Designing a minibinder against CheD

The target is a probable bacterial CheD, an enzyme that deamidates glutamine residues in chemoreceptors.

Target sequence: MASLIIGIGDCKLSSDPADVLVTHALGSCIAILIHDPVARVAGLLHYMLPESSLDLDRAARNPFLYADTGIPLLFQNAYDLGAIKSRMVVMAVGGAHMLDVNDTFHIGQRNHQAMRRIFHRAGVQVQKEEIGGKASRTVRIDVGSGRVQLRVSGEPECEMSASSRRKGFSHALQHPDWE

Starting minibinder, 72 residues: NNMSEEEKERKSEMLPQEFTIMFNEDKEKGDIDVERLKDFIKENPEFFSEEKAEKMYKSIDIAKEEFEKAKQ

Modelled complex:
């Protein structure tokens, strides 16, 4: 059994059923967790900022810092491992308001809004969100089972349960291969 | 301050992102550099009035305290 740690602005995927993917200290950042139960692929992205357009050089050096470059790349990497978009179970965690005492900094909210726009455009349903609040979070996903465990600071770890999947077609958008 | 309206708008969007980067770099290193974060606010007075800057300093101190608690 190996624990693979995902830091801020990092992304890892595994198809080894003995692996666990973990990320810590989710404040205003958001973790995206994906699992294809047929291909046995899991991935975890920890992005910090919503949009790359204001700093293209930084995004070129590390696209996983941003929702708009990191989320597509997470899915592309999963496809390279045999995952299929329609089978993906997607969960999101983070986006806390830790430095939003003033209205100037709404980074957690903006990260969440960016994520929702990106997934809406791609026709991807997020099965469960644990977004907002003022508490730091740690989250991990078991690659073999796809089970996700969440620890909110000061509380015991608990399992995130995906909502029952509803049969329905997401609005299709004309967009790149990852979608 | 003779920035164009477009330049002011871009900077008002960039400052929160740059601050967030600095804060998260400190978290990755395991120590929040309060003075560095406060200096960033002081270096941008056209976007942080004296009153807003003082609120931000308090927020930075609180964030340091919460980070240190979470490490225990």
């Amino acid at each position: 059994m190996a624990s693979l740690i995902i830091g801020i602005g990092d992304c890892k995927l595994s198809s080894d059923p003995a692996d666990v993917l973990v990320t810590h200290a989710l404040g205003s950042c958001i973790a995206i967790l994906i699992h294809d139960p047929v291909a046995r692929v899991a991935g975890l992205l920890h992005y910090m900022l919503p949009e790359s357009s204001l700093d293209l050089d930084r995004a070129a050096r590390n696209p996983f810092l941003y929702a708009d470059t990191g989320i597509p790349l997470l899915f592309q990497n999963a496809y390279d491992l045999g995952a299929i978009k329609s089978r993906m179970v997607v969960m999101a965690v983070g986006g806390a308001h830790m430095l939003d005492v003033n209205d100037t900094f709404h980074i957690g909210q903006r990260n969440h809004q960016a994520m929702r726009r990106i997934f809406h455009r791609a026709g991807v349903q997020v099965q469960k969100e644990e977004i907002g609040g003022k508490a730091s979070r740690t989250v991990r996903i078991d690659v073999g089972s796809g089970r996700v465990q969440l620890r909110v600071s000061g509380e015991p770890e608990c399992e995130m349960s995906a909502s029952s999947r509803r049969k329905g077609f997401s609005h299709a958008l004309q967009h790149p291969d990852w979608e | 301050n003779n920035m164009s309206e477009e330049e002011k708008e871009r900077k008002s969007e960039m400052l929160p992102q740059e601050f967030t980067i600095m804060f998260n770099e400190d978290k990755e290193k395991g120590d929040i550099d309060v003075e560095r974060l406060k200096d960033f606010i002081k270096e941008n007075p056209e976007f942080f009035s004296e009153e807003k800057a003082e609120k931000m300093y308090k927020s930075i101190d609180i964030a340091k305290e919460e980070f240190e608690k979470a490490k225990q």

The site on the target spans loops and helices. It offers hydrophobic side chains, including I8, M48, L49, L54, V101, F105 and I107, among polar and charged ones such as D55, R58, D100, N102 and T104. The binder faces it mainly with helices 1 and 3. All structures and binding effects here come from computation, and none has been measured. Each variant is compared with the parent, the best design up to that point, and changes always refer to binder residues.

We begin with N24D+K55R. N24, in helix 1, rests against the target's I8 and M48, while K55, in helix 3, grazes the target's N102. The predicted outcome for engagement of the target is a large loss. The variant has no reliable pose, so its contacts cannot be read. Putting a charge beside hydrophobic side chains may be costly, although the two changes cannot be separated.

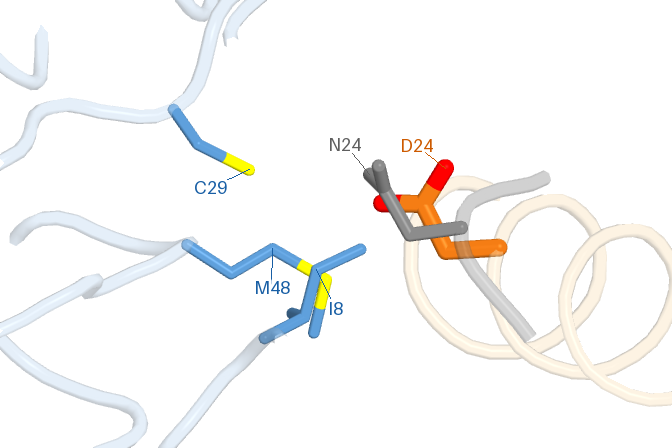
N24D beside the target's I8, C29 and M48, with the old side chain in gray, the new one in orange and target residues in blue. These views use one predicted model apiece and draw its polar contacts as dashes; the text follows the consensus of the predictions, so the two can differ.

In K52F+K55R, both changes fall in helix 3, where the lysines only brush the target's T104 and N102, respectively. Binding is evaluated for the pair, which is predicted to hurt it. F52 lies against the target's T104 and F105, the binder's M56 reaches the target's V101, and R55 finds no lasting partner. Added contact need not mean a better design.

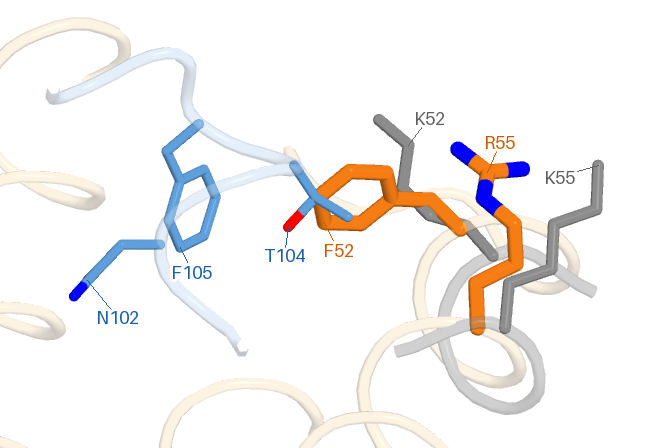
K52F+K55R with the target's N102, T104 and F105.

L15K+E25A alters helix 1, where L15 has no regular contact with the target and E25 lightly touches its R58. Predicted affinity falls sharply, and no dependable pose emerges. The leucine may support the binder's own fold, or the glutamate may offer a useful attraction to the arginine, but both ideas are inferences.

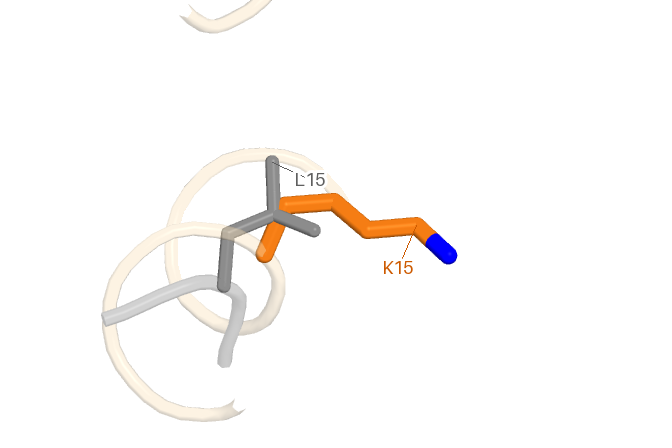
L15K, with the variant laid onto the parent's pose and no target residue near enough to draw.

E13Y+M14Y replaces two helix 1 residues near the target's L54, which E13 skims and M14 leans on. Where these changes are made, the binder's modelled affinity slips. Y14 keeps the contact with L54, and Y13 only grazes L54 and the target's R110. The rings seem to add bulk with little extra fit.

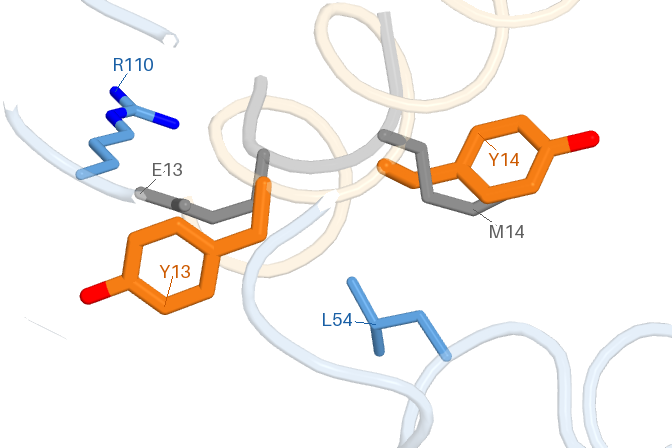
E13Y+M14Y with the target's L54 and R110.

Next comes L15T+K52Y, at a leucine that does not engage the target and a lysine at the edge of its T104. The computed outcome is a loss. Y52 settles against T104, while T15 remains out of contact. Threonine favors helices less than leucine does, which could matter, but the tyrosine may equally be responsible.

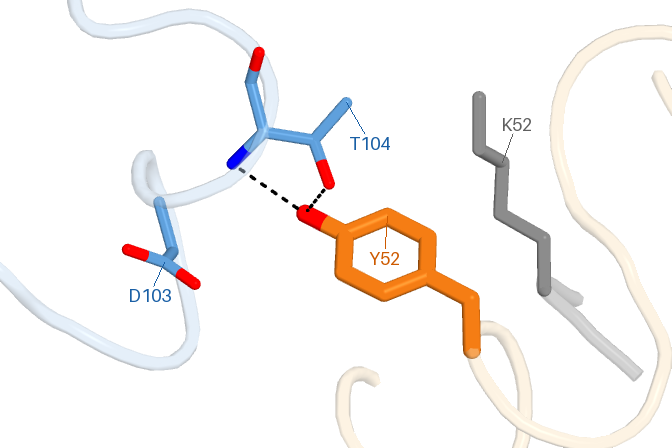
K52Y with the target's D103 and T104.

N24V+E66Y changes the asparagine lying on the target's I8 and M48, along with a helix 3 glutamate that has no stable target contact. The pair is predicted to hurt binding badly, and the complex cannot be modelled with confidence. Valine would seem to suit those hydrophobic neighbors, so the parent's contacts offer no clear explanation.

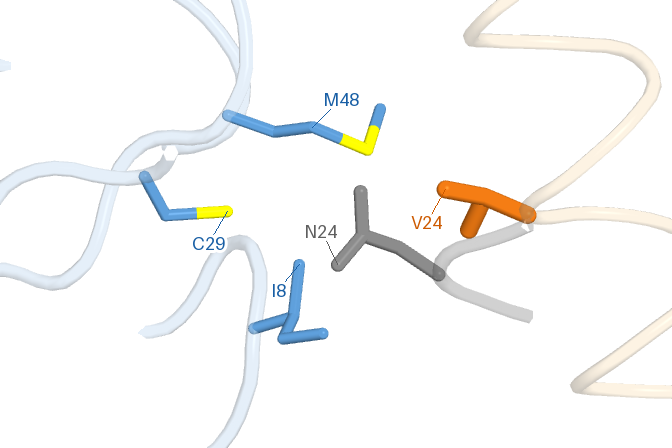
N24V with the target's I8, C29 and M48.

Consider T20I+F67I. T20, in helix 1, sits against the target's M48, L49 and I107, while F67, in helix 3, makes no lasting target contact. Predicted affinity goes up, and this variant becomes the parent. The pose shifts, and I20 now nestles among the target's V101, N102, F105 and I107. The binder's E13 rests on the target's L54, its I21 reaches L65, and its N24 trades contact with I8 for a hydrogen bond to N102. The binder's F19 leaves the target's F105.

Isoleucine is branched like threonine but larger and without a hydroxyl, which plausibly suits this largely hydrophobic patch. I67 still does not engage the target, yet it could act through the fold, so the credit belongs to the pair.

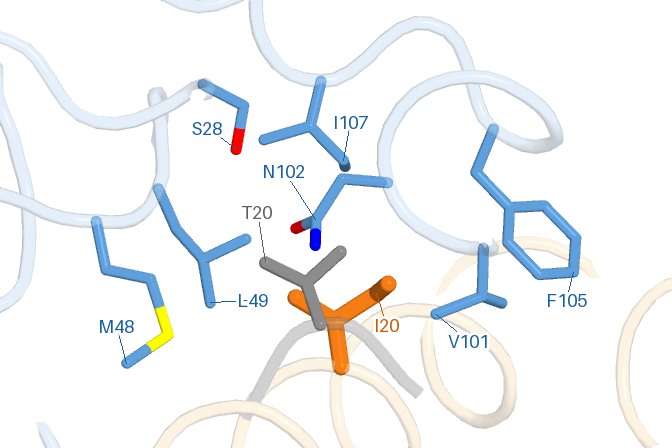
T20I with the target's S28, M48, L49, V101, N102, F105 and I107.

A53K+K55A returns to helix 3. A53 has no regular target contact, and K55 now brushes the target's T104. With these changes, modelled affinity climbs, and both are carried forward. A55 fits against T104, while K53 remains clear of the target. A short side chain may let the helix sit more snugly, consistent with the predicted losses for both variants carrying R55, although position 55 is never changed alone.

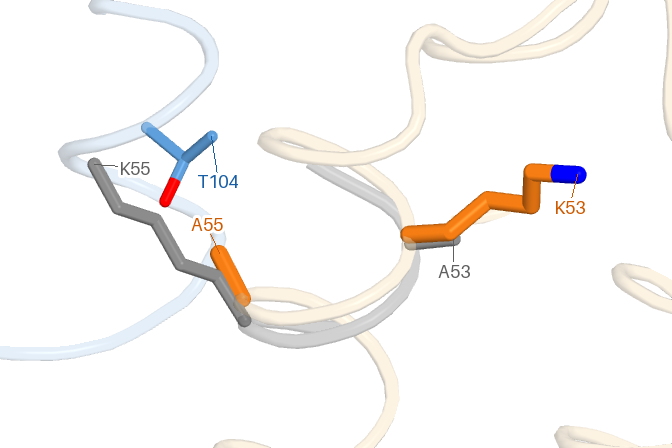
A53K+K55A with the target's T104.

R10G+E13Q changes two helix 1 residues that hold the target's L54, R10 by a hydrogen bond to its backbone and E13 by lying against it. The predicted result is a large loss. Neither replacement keeps a steady contact. The binder's L15 now meets the target's L54, F105 and R110, but its I20 loses V101 and N102, and its K52 loses F105. Releasing the L54 loop probably unsettles the wider interface, and glycine may also weaken the helix.

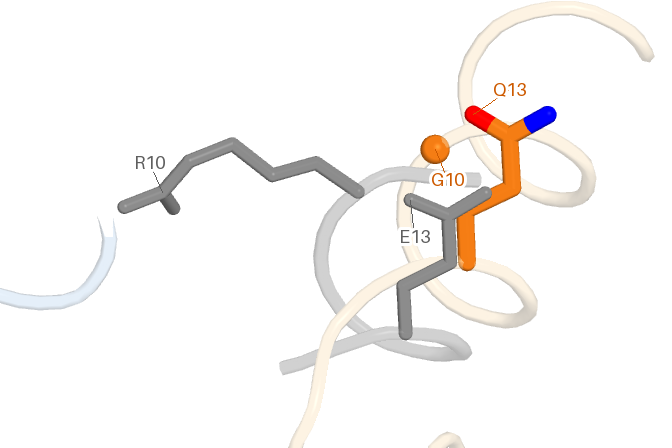
R10G+E13Q, with the old binder laid onto the new pose and no target residue near enough to draw.

K8F is a single change at a helix 1 position with no persistent target contact. When binding is evaluated, the change is predicted to hurt it. F8 does not engage the target either, so contacts do not explain the result. An exposed position may simply suit lysine better than a hydrophobic ring.

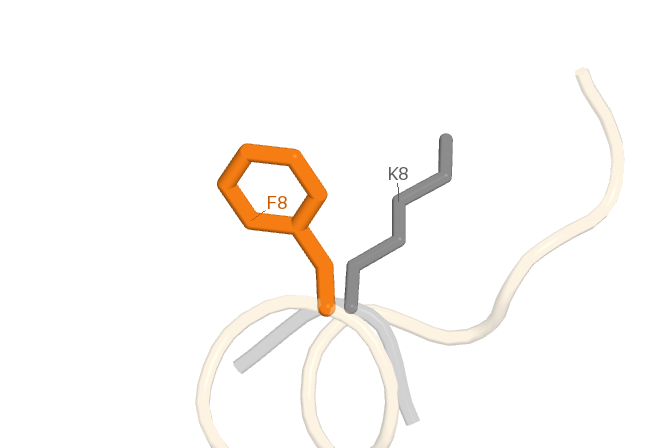
K8F, with no target residue near enough to draw.

In F19A+M56Q, helix 1 and helix 3 each have one change. F19 rests on the target's V101, and M56 on V101 and F105. Computed affinity goes down. Both new residues still touch V101, and Q56 hydrogen-bonds to its backbone, but position 56 loses F105. The pose shifts, bringing the binder's F23 to the target's L99 and its N24 and K27 to I8, while its I20 loses V101 and N102 and its I21 loses L65. The new contacts apparently do not repay the lost hydrophobic fit.

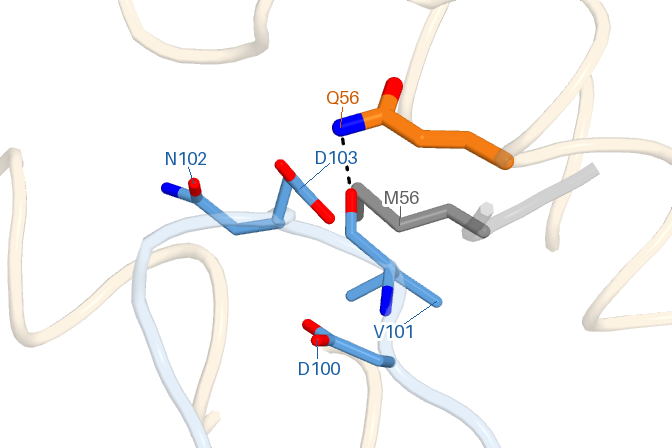
M56Q, with the old binder laid onto the new pose, beside the target's D100, V101, N102 and D103.

E18D+E28Y changes two helix 1 glutamates. E18 forms a salt bridge with the target's R58 while lying near the like charge of its D55. E28 lies against the target's G7 and I8 and hydrogen-bonds to the I8 backbone. Where the pair is introduced, predicted affinity slips. D18 keeps both charge interactions, and Y28 contacts the target's I8 and A25 without the hydrogen bond. The binder's L15 and Q17 gain contacts, but its I20 again loses the target's V101 and N102, and its K52 loses F105. That rearrangement may be the cost, and either change could cause it.

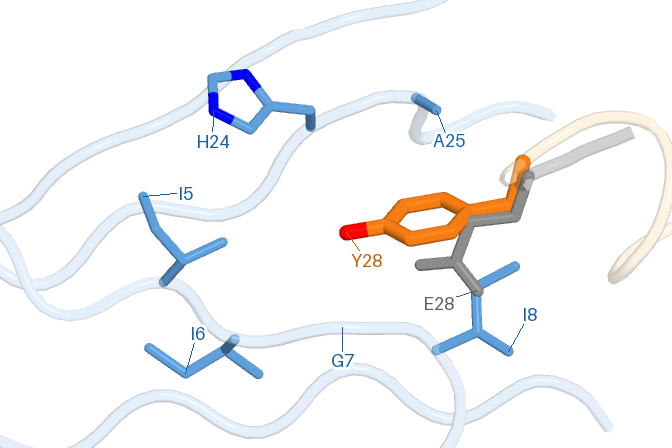
E28Y with the target's I5, I6, G7, I8, H24 and A25.

K27R changes the helix 1 lysine that forms a salt bridge with the target's D100. The predicted outcome for engagement is essentially no change, and the parent stays. R27 makes the same bridge, suggesting that either positive side chain serves here.

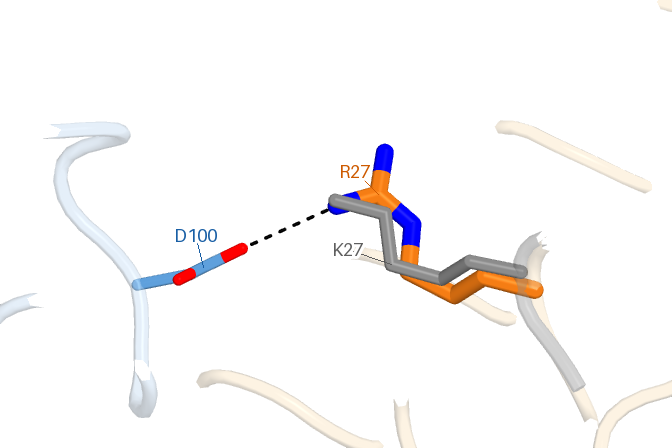
K27R with the target's D100.

K52L replaces a lysine that, in this parent, lies along the target's T104 and F105. In the model it neither clearly helps nor hurts binding, and it is not kept. L52 retains only F105, and the binder's F48 loses its contact with that ring. The lysine's hydrocarbon stem seems to do the job about as well as leucine.

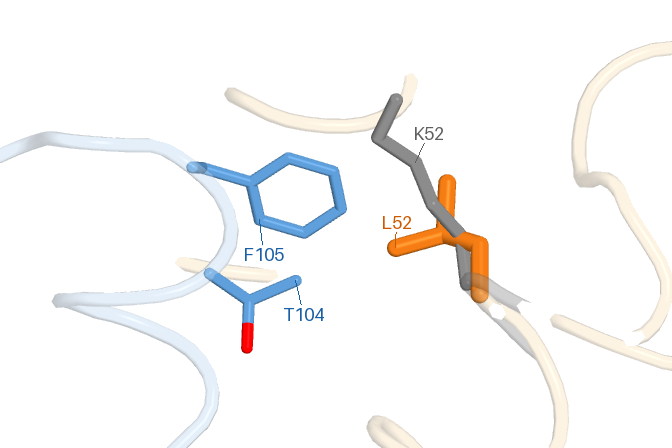
K52L with the target's T104 and F105.

K27E+E28P changes both the lysine paired with the target's D100 and the glutamate bonded to its I8 backbone. Predicted affinity drops steeply. E27 now sets a negative charge near D100, P28 scarcely reaches I8, and the binder's S59 moves its hydrogen bond from the backbone of the target's V101 to that of D100. Charge repulsion and a helix disturbed by proline are both plausible causes.

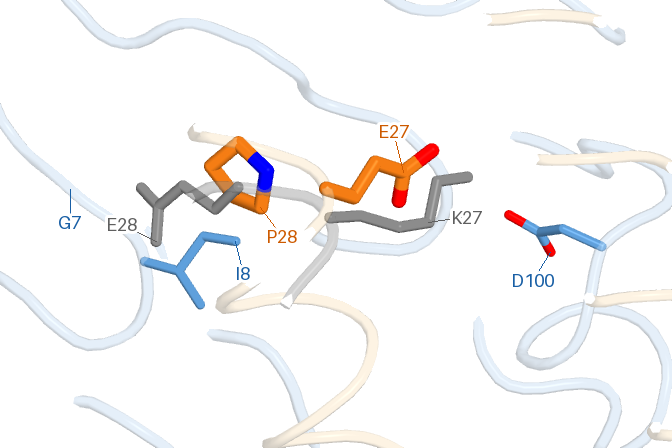
K27E+E28P with the target's G7, I8 and D100.

N24V+E28M replaces two hydrogen-bonding residues. N24 now bonds to the target's N102 and touches M48, while E28 holds the target's G7 and I8. With these changes, modelled affinity falls a long way. V24 keeps only M48, and M28 has no stable contact. The binder's E25 gains a salt bridge to the target's R58, but its K27 loses D100, its I20 loses V101 and its I21 loses L65. Every variant replacing N24 is predicted to fare much worse, which suggests that its neutral amide matters, though each also carries a second change.

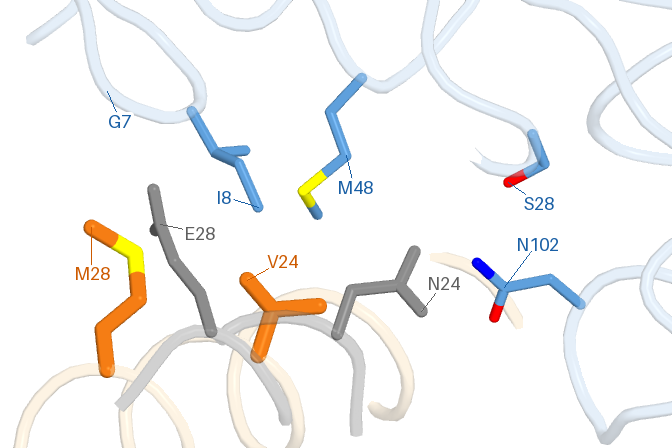
N24V+E28M with the target's G7, I8, S28, M48 and N102.

E28V changes that same glutamate beside the target's G7 and I8, this time alone. The computed outcome is about level, so the parent is retained. V28 stays against I8 without the backbone hydrogen bond. That bond therefore appears dispensable, and its absence alone is unlikely to explain the predicted losses with tyrosine, proline or methionine here.

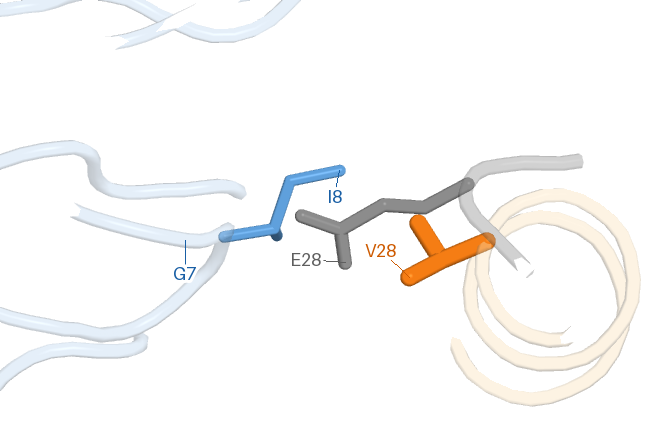
E28V with the target's G7 and I8.

P16A replaces a proline within helix 1 that rests on the target's F105. The change is predicted to help binding and is carried forward. A16 keeps the F105 contact, and the binder's S59 loses a contact with the target's D100. The contacts do not explain the gain. Alanine restores the backbone NH that proline lacks, so a steadier helix is the likely reason.

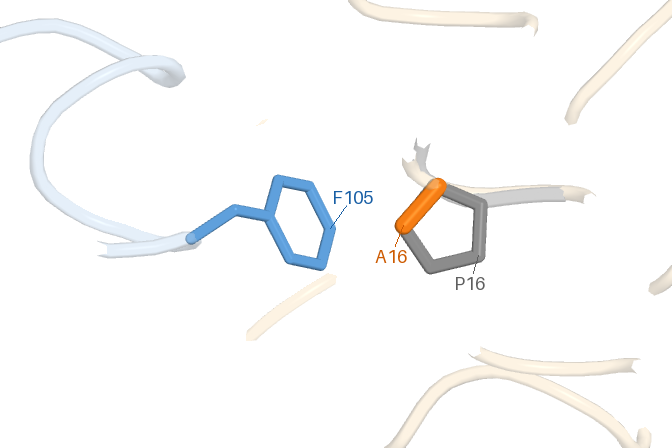
P16A with the target's F105.

The best design overall carries P16A+T20I+A53K+K55A+F67I. It is predicted to bind far better than the starting design, and its interface is modelled with confidence.

Final sequence: NNMSEEEKERKSEMLAQEFIIMFNEDKEKGDIDVERLKDFIKENPEFFSEEKKEAMYKSIDIAKEEIEKAKQ

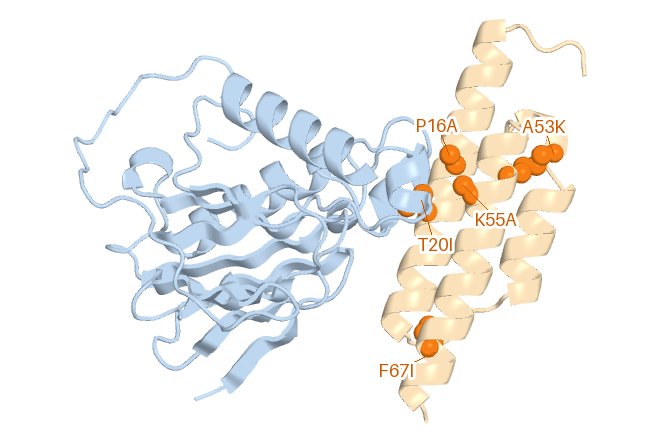
The final complex, with the target in pale blue, the binder in pale orange and side chains that differ from the start as orange spheres.

For this target, the predictions favor a hydrophobic core around its V101, F105 and I107, supplied by the binder's I20 with support from F19, F23, F48 and M56, while the binder's I21 covers the target's M48, L49 and L65. They favor alanine at binder position 16 against F105 and, less certainly, at 55 against T104. Around this core, the favored designs keep R10 at the target's S53 and L54 loop, an acidic residue at 18 by its R58, asparagine at 24 by its N102, and a positive charge at 27 by its D100. Binder position 28 accepts glutamate or valine, and 52 accepts lysine or leucine.

The predictions argue against proline at 16 and phenylalanine at 8. With the caution due to paired changes, they also argue against aromatic rings at 13, 14, 28 and 52, a negative charge at 27, replacing L15 or N24, and changes that draw the binder's I20 away from the target's V101.